Interviewer: The binder covers a helical surface, part hydrophobic and part charged, on a DUF6455 family protein from Shimia. The target sequence, possibly one domain of that protein, is: MKFFKKIDAHGDLVEQMSDKVGVKWRKLLSDRPELAGKYRGAVMTCTHCRSVKDCKGWLAEHESAAEAPDYCLNRALLGKLAEC

The starting binder is a nanobody: EVQLQASGGGLVQAGGSLRLSCAASGSIFLRYSVAWYRQSPGKERELVAKSIAFFTEDADSVKGRFTISNDAAKNTVDLQMNSLKPEDTAVYYCNAVRSFRGSPSDKGENVWGQGTQVTVSS

How should I read your answers?

Designer: Every complex is a model, and every binding outcome is a prediction drawn from it, not a measurement. Numbering runs sequentially along each chain. Each mutant is compared with the parent sequence, meaning the best design so far.

Interviewer: Is predicted binding diminished by Ala53Met with Thr56Phe, both in CDR2?

Designer: Yes, diminished. Ala53 rests against the target's Tyr39, and Thr56 grazes its Phe4. The mutant has no reliable modelled placement. Extra bulk may crowd the interface, though either swap could be responsible.

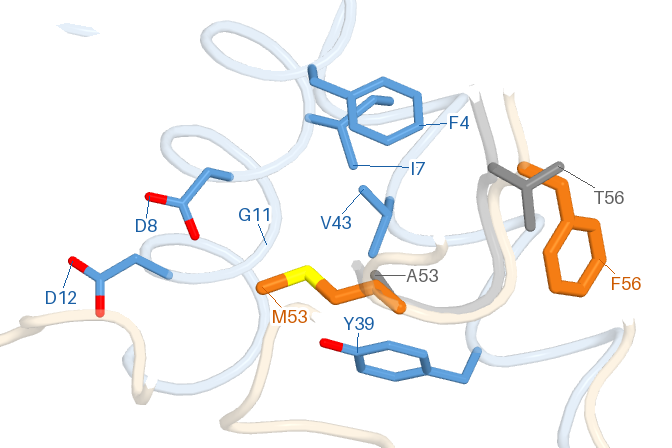
Ala53Met and Thr56Phe near target Phe4, Tyr39 and Val43, with old side chains gray, new ones orange and target residues blue. Dashes in these pictures mark polar contacts in a single prediction; only those that persist from model to model count as bonds in the text.

Interviewer: Would the binder bind better or worse after Arg101Glu in CDR3?

Designer: Neither, it is predicted to be similar. Arg101 forms a salt bridge with the target's Asp12. Glutamate instead lies against target Ala9, with its negative charge near Asp12. The binder's Ser99 gains a hydrogen bond to target Asp8, which may compensate. The parent sequence stays.

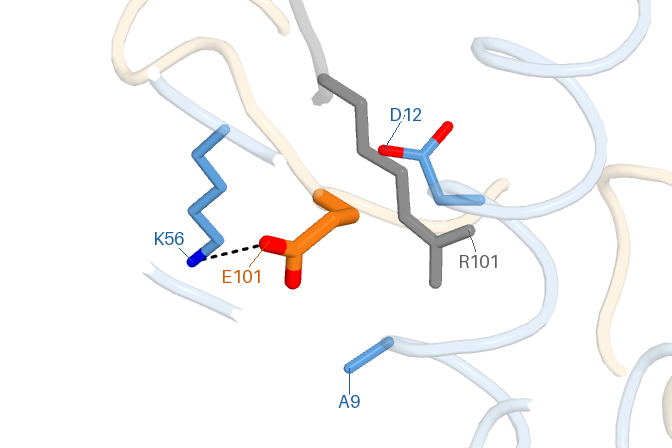
Arg101Glu with target Ala9, Asp12 and Lys56, the old binder overlaid on the new pose.

Interviewer: Does the mutant with Ser51Gln and Phe55Leu, in CDR2, lose affinity?

Designer: Yes, predicted affinity is lost. Ser51 only brushes the target's Phe4, but Phe55 nestles among its Phe3, Ile7, Arg40, Val43 and Met44. The new contacts are uncertain. Leucine may fill that largely hydrophobic site less well, but the swaps aren't separated.

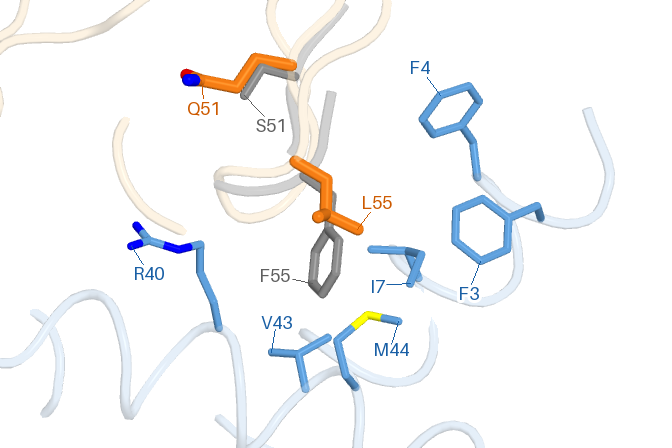
Ser51Gln and Phe55Leu with target Phe3, Phe4, Ile7, Arg40, Val43 and Met44.

Interviewer: Is binding diminished by Ile52Arg in CDR2?

Designer: No, it is greatly enhanced in the prediction. Isoleucine packs against the target's Phe4, Ile7 and Asp8. Arginine keeps that packing, adds salt bridges to Asp8 and Asp12, and hydrogen-bonds to the Asp8 backbone. Its long stem and charged tip seem to suit a spot where hydrophobic and acidic residues meet. Elsewhere, the binder's Arg101 gains a salt bridge to target Glu15. This becomes the parent sequence.

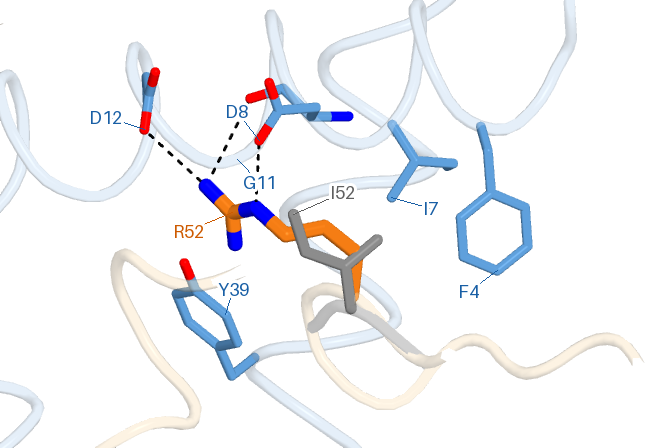
Ile52Arg with target Phe4, Ile7, Asp8 and Asp12.

Interviewer: Better or worse after Lys50Trp with Phe54Arg, also in CDR2?

Designer: Much worse, by the prediction. Lys50 leans on the target's Phe4. Phe54 covers its Leu29, Ala36, Tyr39 and Arg40, with a backbone hydrogen bond to Arg40. No convincing complex emerges for the mutant. Tryptophan could be too bulky, or the new arginine could repel Arg40.

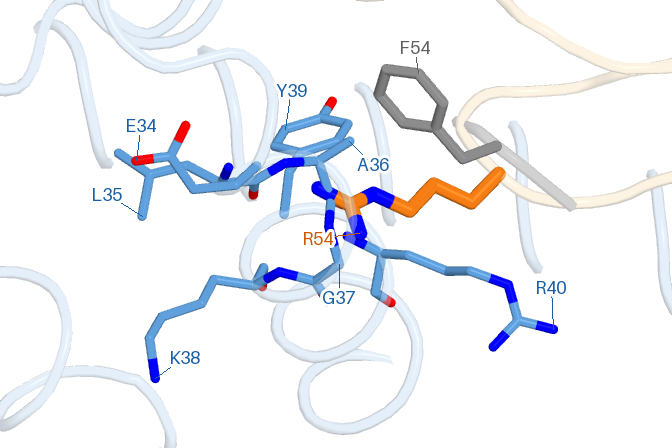
Phe54Arg near target Ala36, Tyr39 and Arg40, overlaid on the earlier pose.

Interviewer: Does Arg52Ala with Ala53Val cost affinity?

Designer: Yes, the predicted loss is large, and the mutant's position is unresolved. Alanine cannot make Arg52's salt bridges to the target's Asp8 and Asp12, a likely cost. Valine also adds a branch where Ala53 meets target Tyr39 and Val43, so it may contribute.

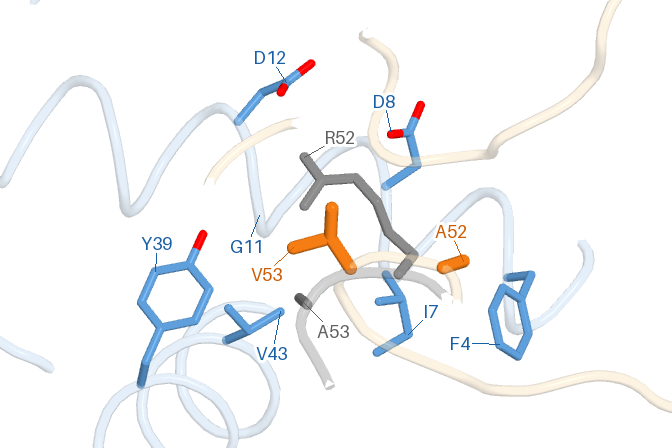
Arg52Ala and Ala53Val near target Asp8, Asp12, Tyr39 and Val43, overlaid on the earlier pose.

Interviewer: Is binding diminished by Phe55Tyr?

Designer: Yes, sharply, according to the model. Tyrosine keeps the ring's contacts with the target's Phe3, Ile7, Arg40 and Met44, and even hydrogen-bonds to the Arg40 backbone, but loses Val43. I infer that the hydroxyl is awkward to accommodate in this hydrophobic site, and the new bond doesn't repay the cost.

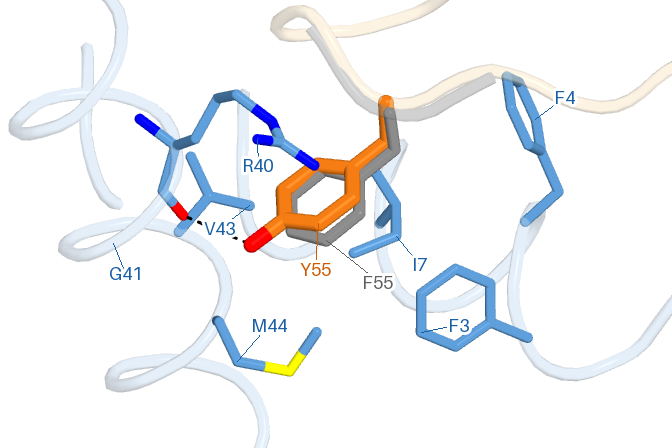
Phe55Tyr among target Phe3, Ile7, Arg40, Val43 and Met44.

Interviewer: Would binding be better or worse after Phe54Gly with the CDR3 swap Gly102Val?

Designer: Better, as predicted. Glycine gives up the ring's packing and only skims the target's Arg40, while position 102 has no stable contact before or after. However, the binder's Phe29 now reaches target Leu29 and Tyr39, and Phe55 adds target Phe4. Removing the ring may let the loops resettle, though neither swap can claim the credit alone. Both enter the parent sequence.

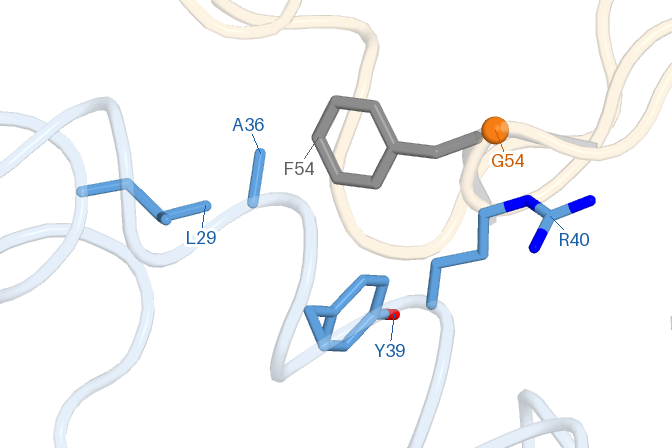
Phe54Gly with target Leu29, Ala36, Tyr39 and Arg40.

Interviewer: Does the mutant with Ser51Pro and Phe55Ile lose affinity?

Designer: Yes, a great deal of predicted affinity. The binder adopts a different pose, in which neither position holds onto the target. Ser51's light touch on target Phe4 goes, as does all of Phe55's packing. Proline may distort CDR2, and branched isoleucine may be a poor substitute for a flat ring.

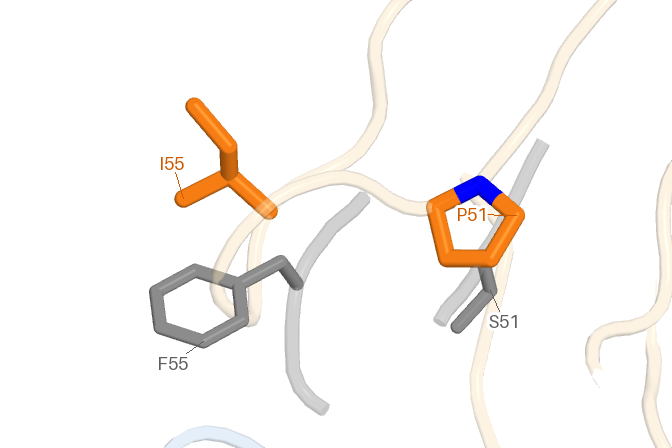
Ser51Pro and Phe55Ile, the old binder overlaid on the new pose, with no target residue near enough to draw.

Interviewer: Is binding diminished by Ser33Lys in CDR1 with Asp58Tyr in CDR2?

Designer: No, predicted binding is enhanced. Ser33 hardly reaches the target's Asp8, whereas lysine forms a salt bridge with it and packs against target Phe4. Position 58 makes no lasting contact either way. Nearby, the binder's Arg31 gains packing on target Trp25 and Arg26, while its Phe29 leaves target Leu29 and Tyr39. Lysine offers the clearer explanation, but it isn't isolated. Both swaps join the parent sequence.

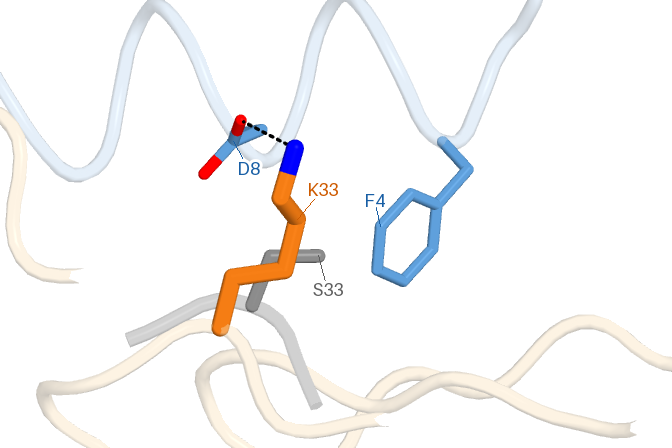
Ser33Lys with target Phe4 and Asp8.

Interviewer: Better or worse after Phe55Ser?

Designer: Far worse, the model suggests, with no dependable pose. In the parent sequence, the ring packs against the target's Phe3, Ile7, Arg40 and Met44. Small, polar serine would presumably leave that site mostly empty.

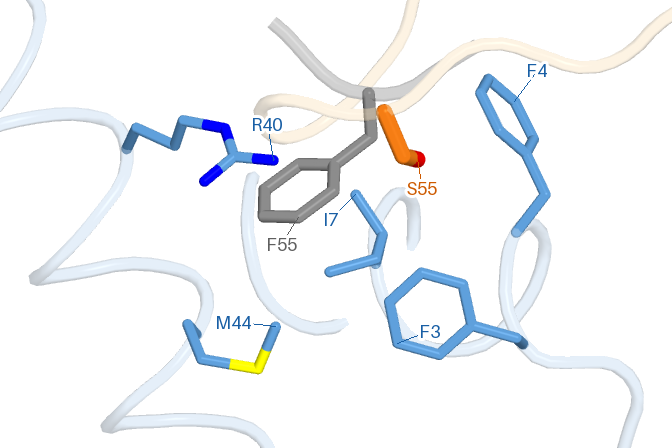
Phe55Ser near target Phe3, Ile7, Arg40 and Met44, overlaid on the earlier pose.

Interviewer: Is affinity lost with Phe55Val plus Phe100Val in CDR3?

Designer: Yes, heavily, in the prediction. Val55 touches the target's Phe3, Phe4 and Ile7 but no longer reaches Arg40 or Met44. Phe100 lies against target Asp12 and Glu15, and valine there trades Glu15 for Gln16. The binder's Arg31 also comes near the like-charged target Arg26. Losing either ring could matter.

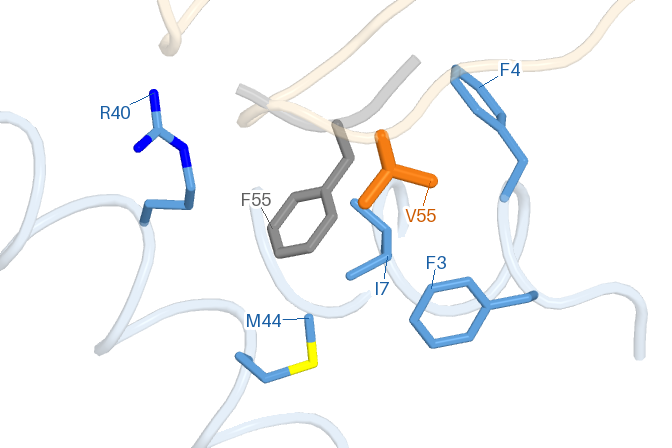
Phe55Val with target Phe3, Phe4, Ile7, Arg40 and Met44.

Interviewer: Is binding diminished by Gly54Arg?

Designer: Yes, the computed drop is large, and the mutant cannot be placed with confidence. Gly54 sits at the edge of the target's Arg40, so arginine would bring like charges together. Size alone seems an insufficient explanation, since earlier parent sequences accommodate phenylalanine here.

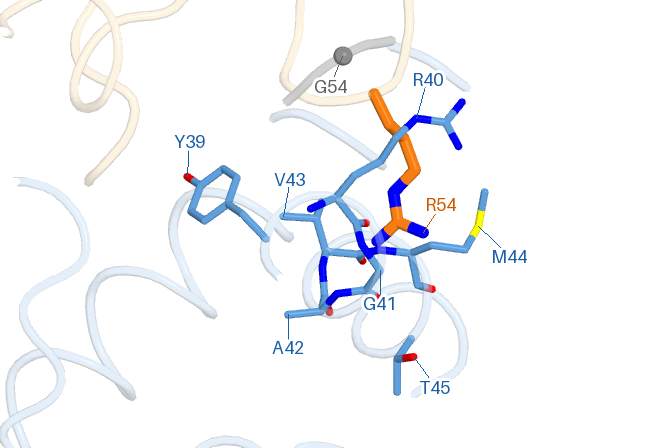
Gly54Arg near target Tyr39, Arg40 and Met44, overlaid on the earlier pose.

Interviewer: Would the binder do better or worse with Ser51Asp and Ala53Gly?

Designer: Much worse, going by the prediction. Aspartate, like serine, only grazes the target's Phe4. Glycine loses Ala53's packing against target Tyr39 and Val43, and merely brushes Tyr39 and Arg40. The missing methyl group may matter, as may a new negative charge near a hydrophobic surface.

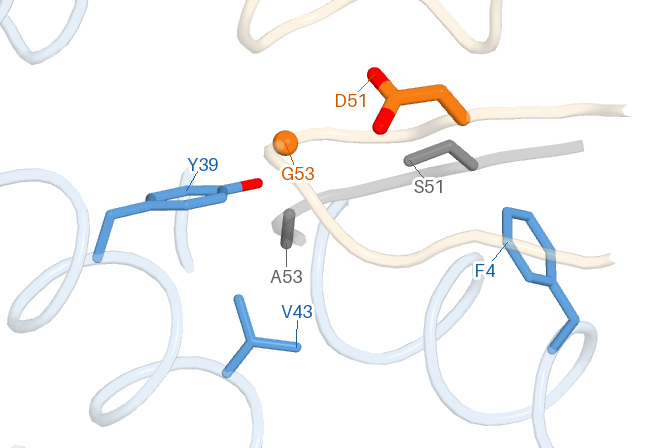
Ser51Asp and Ala53Gly with target Phe4, Tyr39 and Val43.

Interviewer: Does the mutant with Gly54Gln and Val102Lys lose affinity?

Designer: Yes, predicted affinity falls. Before and after, position 54 scarcely meets the target's Arg40, and position 102 its Asp19. The binder's Ala53 gains a backbone hydrogen bond to Arg40 but loses target Val43. These small shifts don't clearly explain the result.

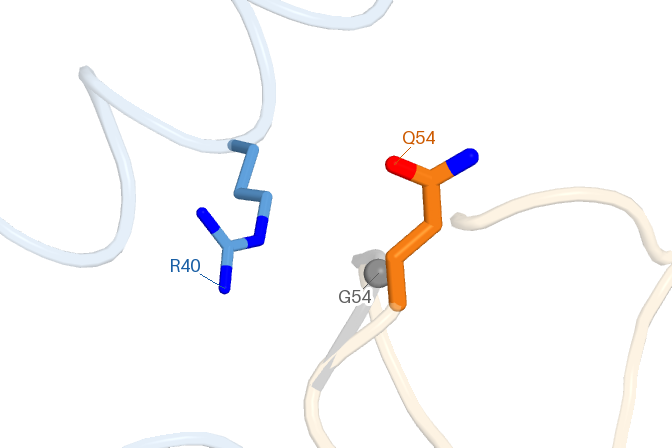
Gly54Gln beside target Arg40.

Interviewer: Is binding diminished by Arg52Leu?

Designer: Yes, severely in the model, which finds no trustworthy arrangement. In this parent sequence, Arg52 packs on the target's Phe4, Ile7 and Gly11, hydrogen-bonds to the backbone of Asp8 and Gly11, and pairs with the charges of Asp8 and Asp12. Leucine could supply only packing, which suggests those polar interactions are important.

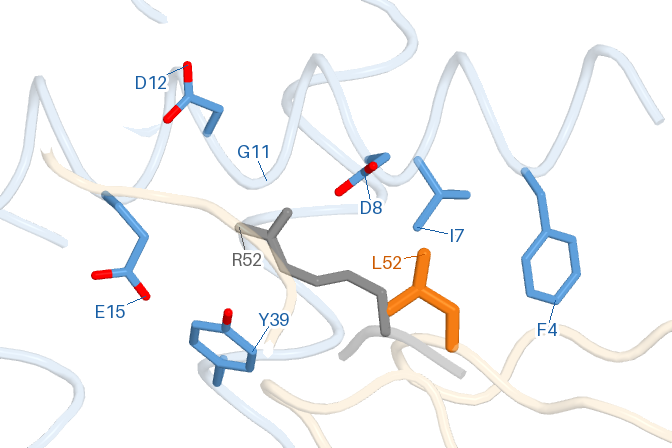
Arg52Leu with target Phe4, Ile7, Asp8, Gly11 and Asp12.

Interviewer: Better or worse after Leu30Phe in CDR1 with Val102Thr?

Designer: Worse, the prediction says. Leu30 lies against the target's Leu29, Ala36 and Tyr39. Phenylalanine loses Ala36 and adds Glu15, Trp25 and Arg26, while position 102 stays marginal beside target Asp19. Meanwhile the binder's Arg52 loses its hydrogen bond to target Gly11, and Ala53 loses target Val43. The larger ring may nudge CDR2 out of place, although threonine's share is unknown.

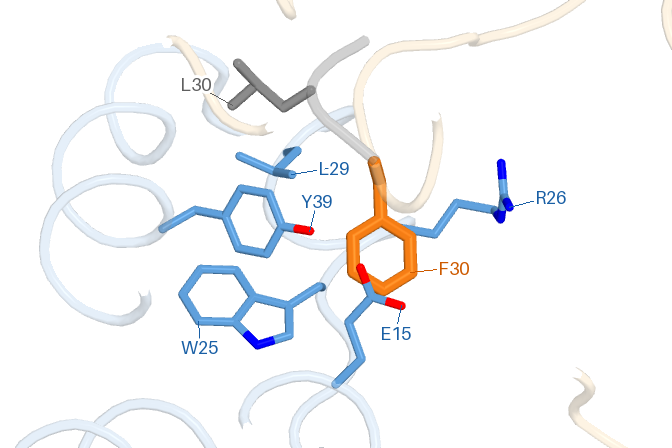
Leu30Phe with target Glu15, Trp25, Arg26, Leu29 and Tyr39, the old binder overlaid on the new pose.

Interviewer: Does Arg31Asn, in CDR1, cost affinity?

Designer: Yes, a loss is predicted. Arg31 forms a salt bridge with the target's Glu15 and stretches along its Trp25, Arg26, Leu29 and Tyr39. Asparagine hydrogen-bonds to Glu15 and touches only that residue and Tyr39. New hydrogen bonds elsewhere apparently don't make up for the lost charge and reach.

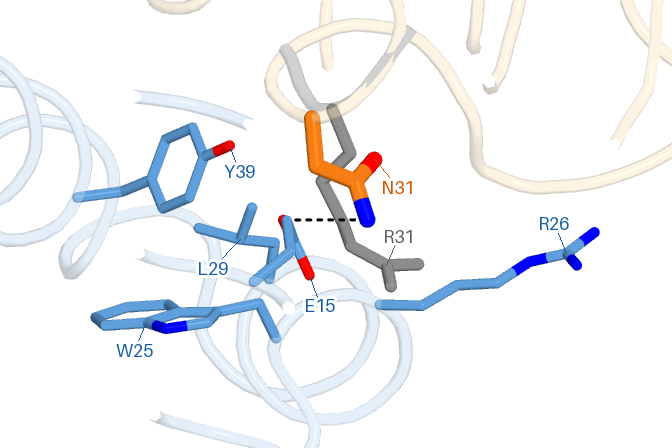
Arg31Asn with target Glu15, Trp25, Arg26, Leu29 and Tyr39.

Interviewer: Is binding diminished by Leu30Phe with Arg52Tyr?

Designer: Yes, predicted binding is greatly diminished, and the modelled complex is too uncertain to read. Tyrosine cannot replace Arg52's salt bridges to the target's Asp8 and Asp12. Phenylalanine may also disturb Leu30's fit against target Leu29, Ala36 and Tyr39, so the two effects can't be separated.

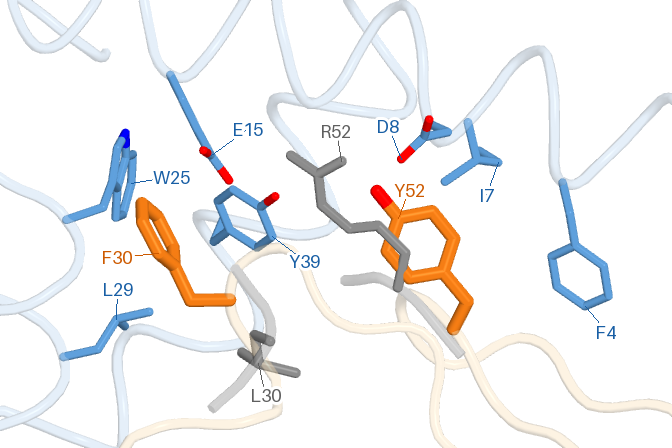
Leu30Phe and Arg52Tyr near target Phe4, Asp8, Leu29 and Tyr39.

Interviewer: Which design comes out best overall?

Designer: The one carrying Ser33Lys, Ile52Arg, Phe54Gly, Asp58Tyr and Gly102Val. It is predicted to bind far better than the start, with a confidently modelled interface. Its sequence is: EVQLQASGGGLVQAGGSLRLSCAASGSIFLRYKVAWYRQSPGKERELVAKSRAGFTEYADSVKGRFTISNDAAKNTVDLQMNSLKPEDTAVYYCNAVRSFRVSPSDKGENVWGQGTQVTVSS

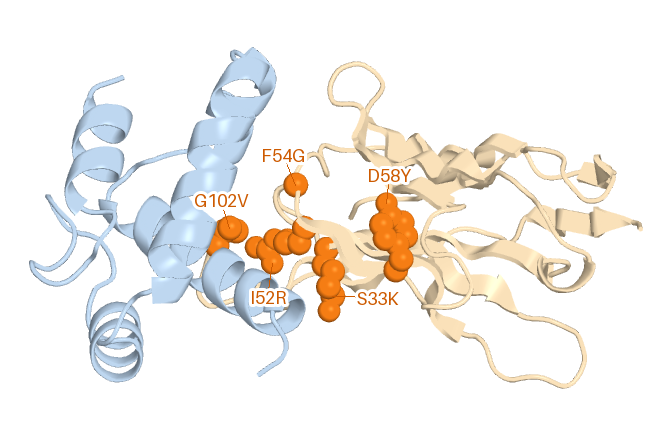
The final complex, with the target pale blue, the binder pale orange and side chains that differ from the start as orange spheres.

Interviewer: So what does this target want from a binder?

Designer: The predictions favor long, positively charged side chains that pack against the surface while reaching its acidic residues. The binder's Arg52 meets target Asp8 and Asp12, Arg31 meets Glu15, and Lys33 meets Asp8, though that swap appears only in a pair. Not every salt bridge counts equally, since reversing the charge at binder position 101 changes little.

They also favor phenylalanine at binder position 55, against the target's Phe3, Ile7, Arg40 and Met44. Every mutant replacing it fares worse, even with tyrosine. On evidence from paired swaps, they favor Ala53 against target Tyr39 and Val43, Leu30 against target Leu29, Ala36 and Tyr39, and Gly54 beside target Arg40.

What they disfavor in the binder is losing the charge at 31 or 52, shrinking the side chain at 55 or making it polar, and placing arginine at 54, next to the target's own Arg40.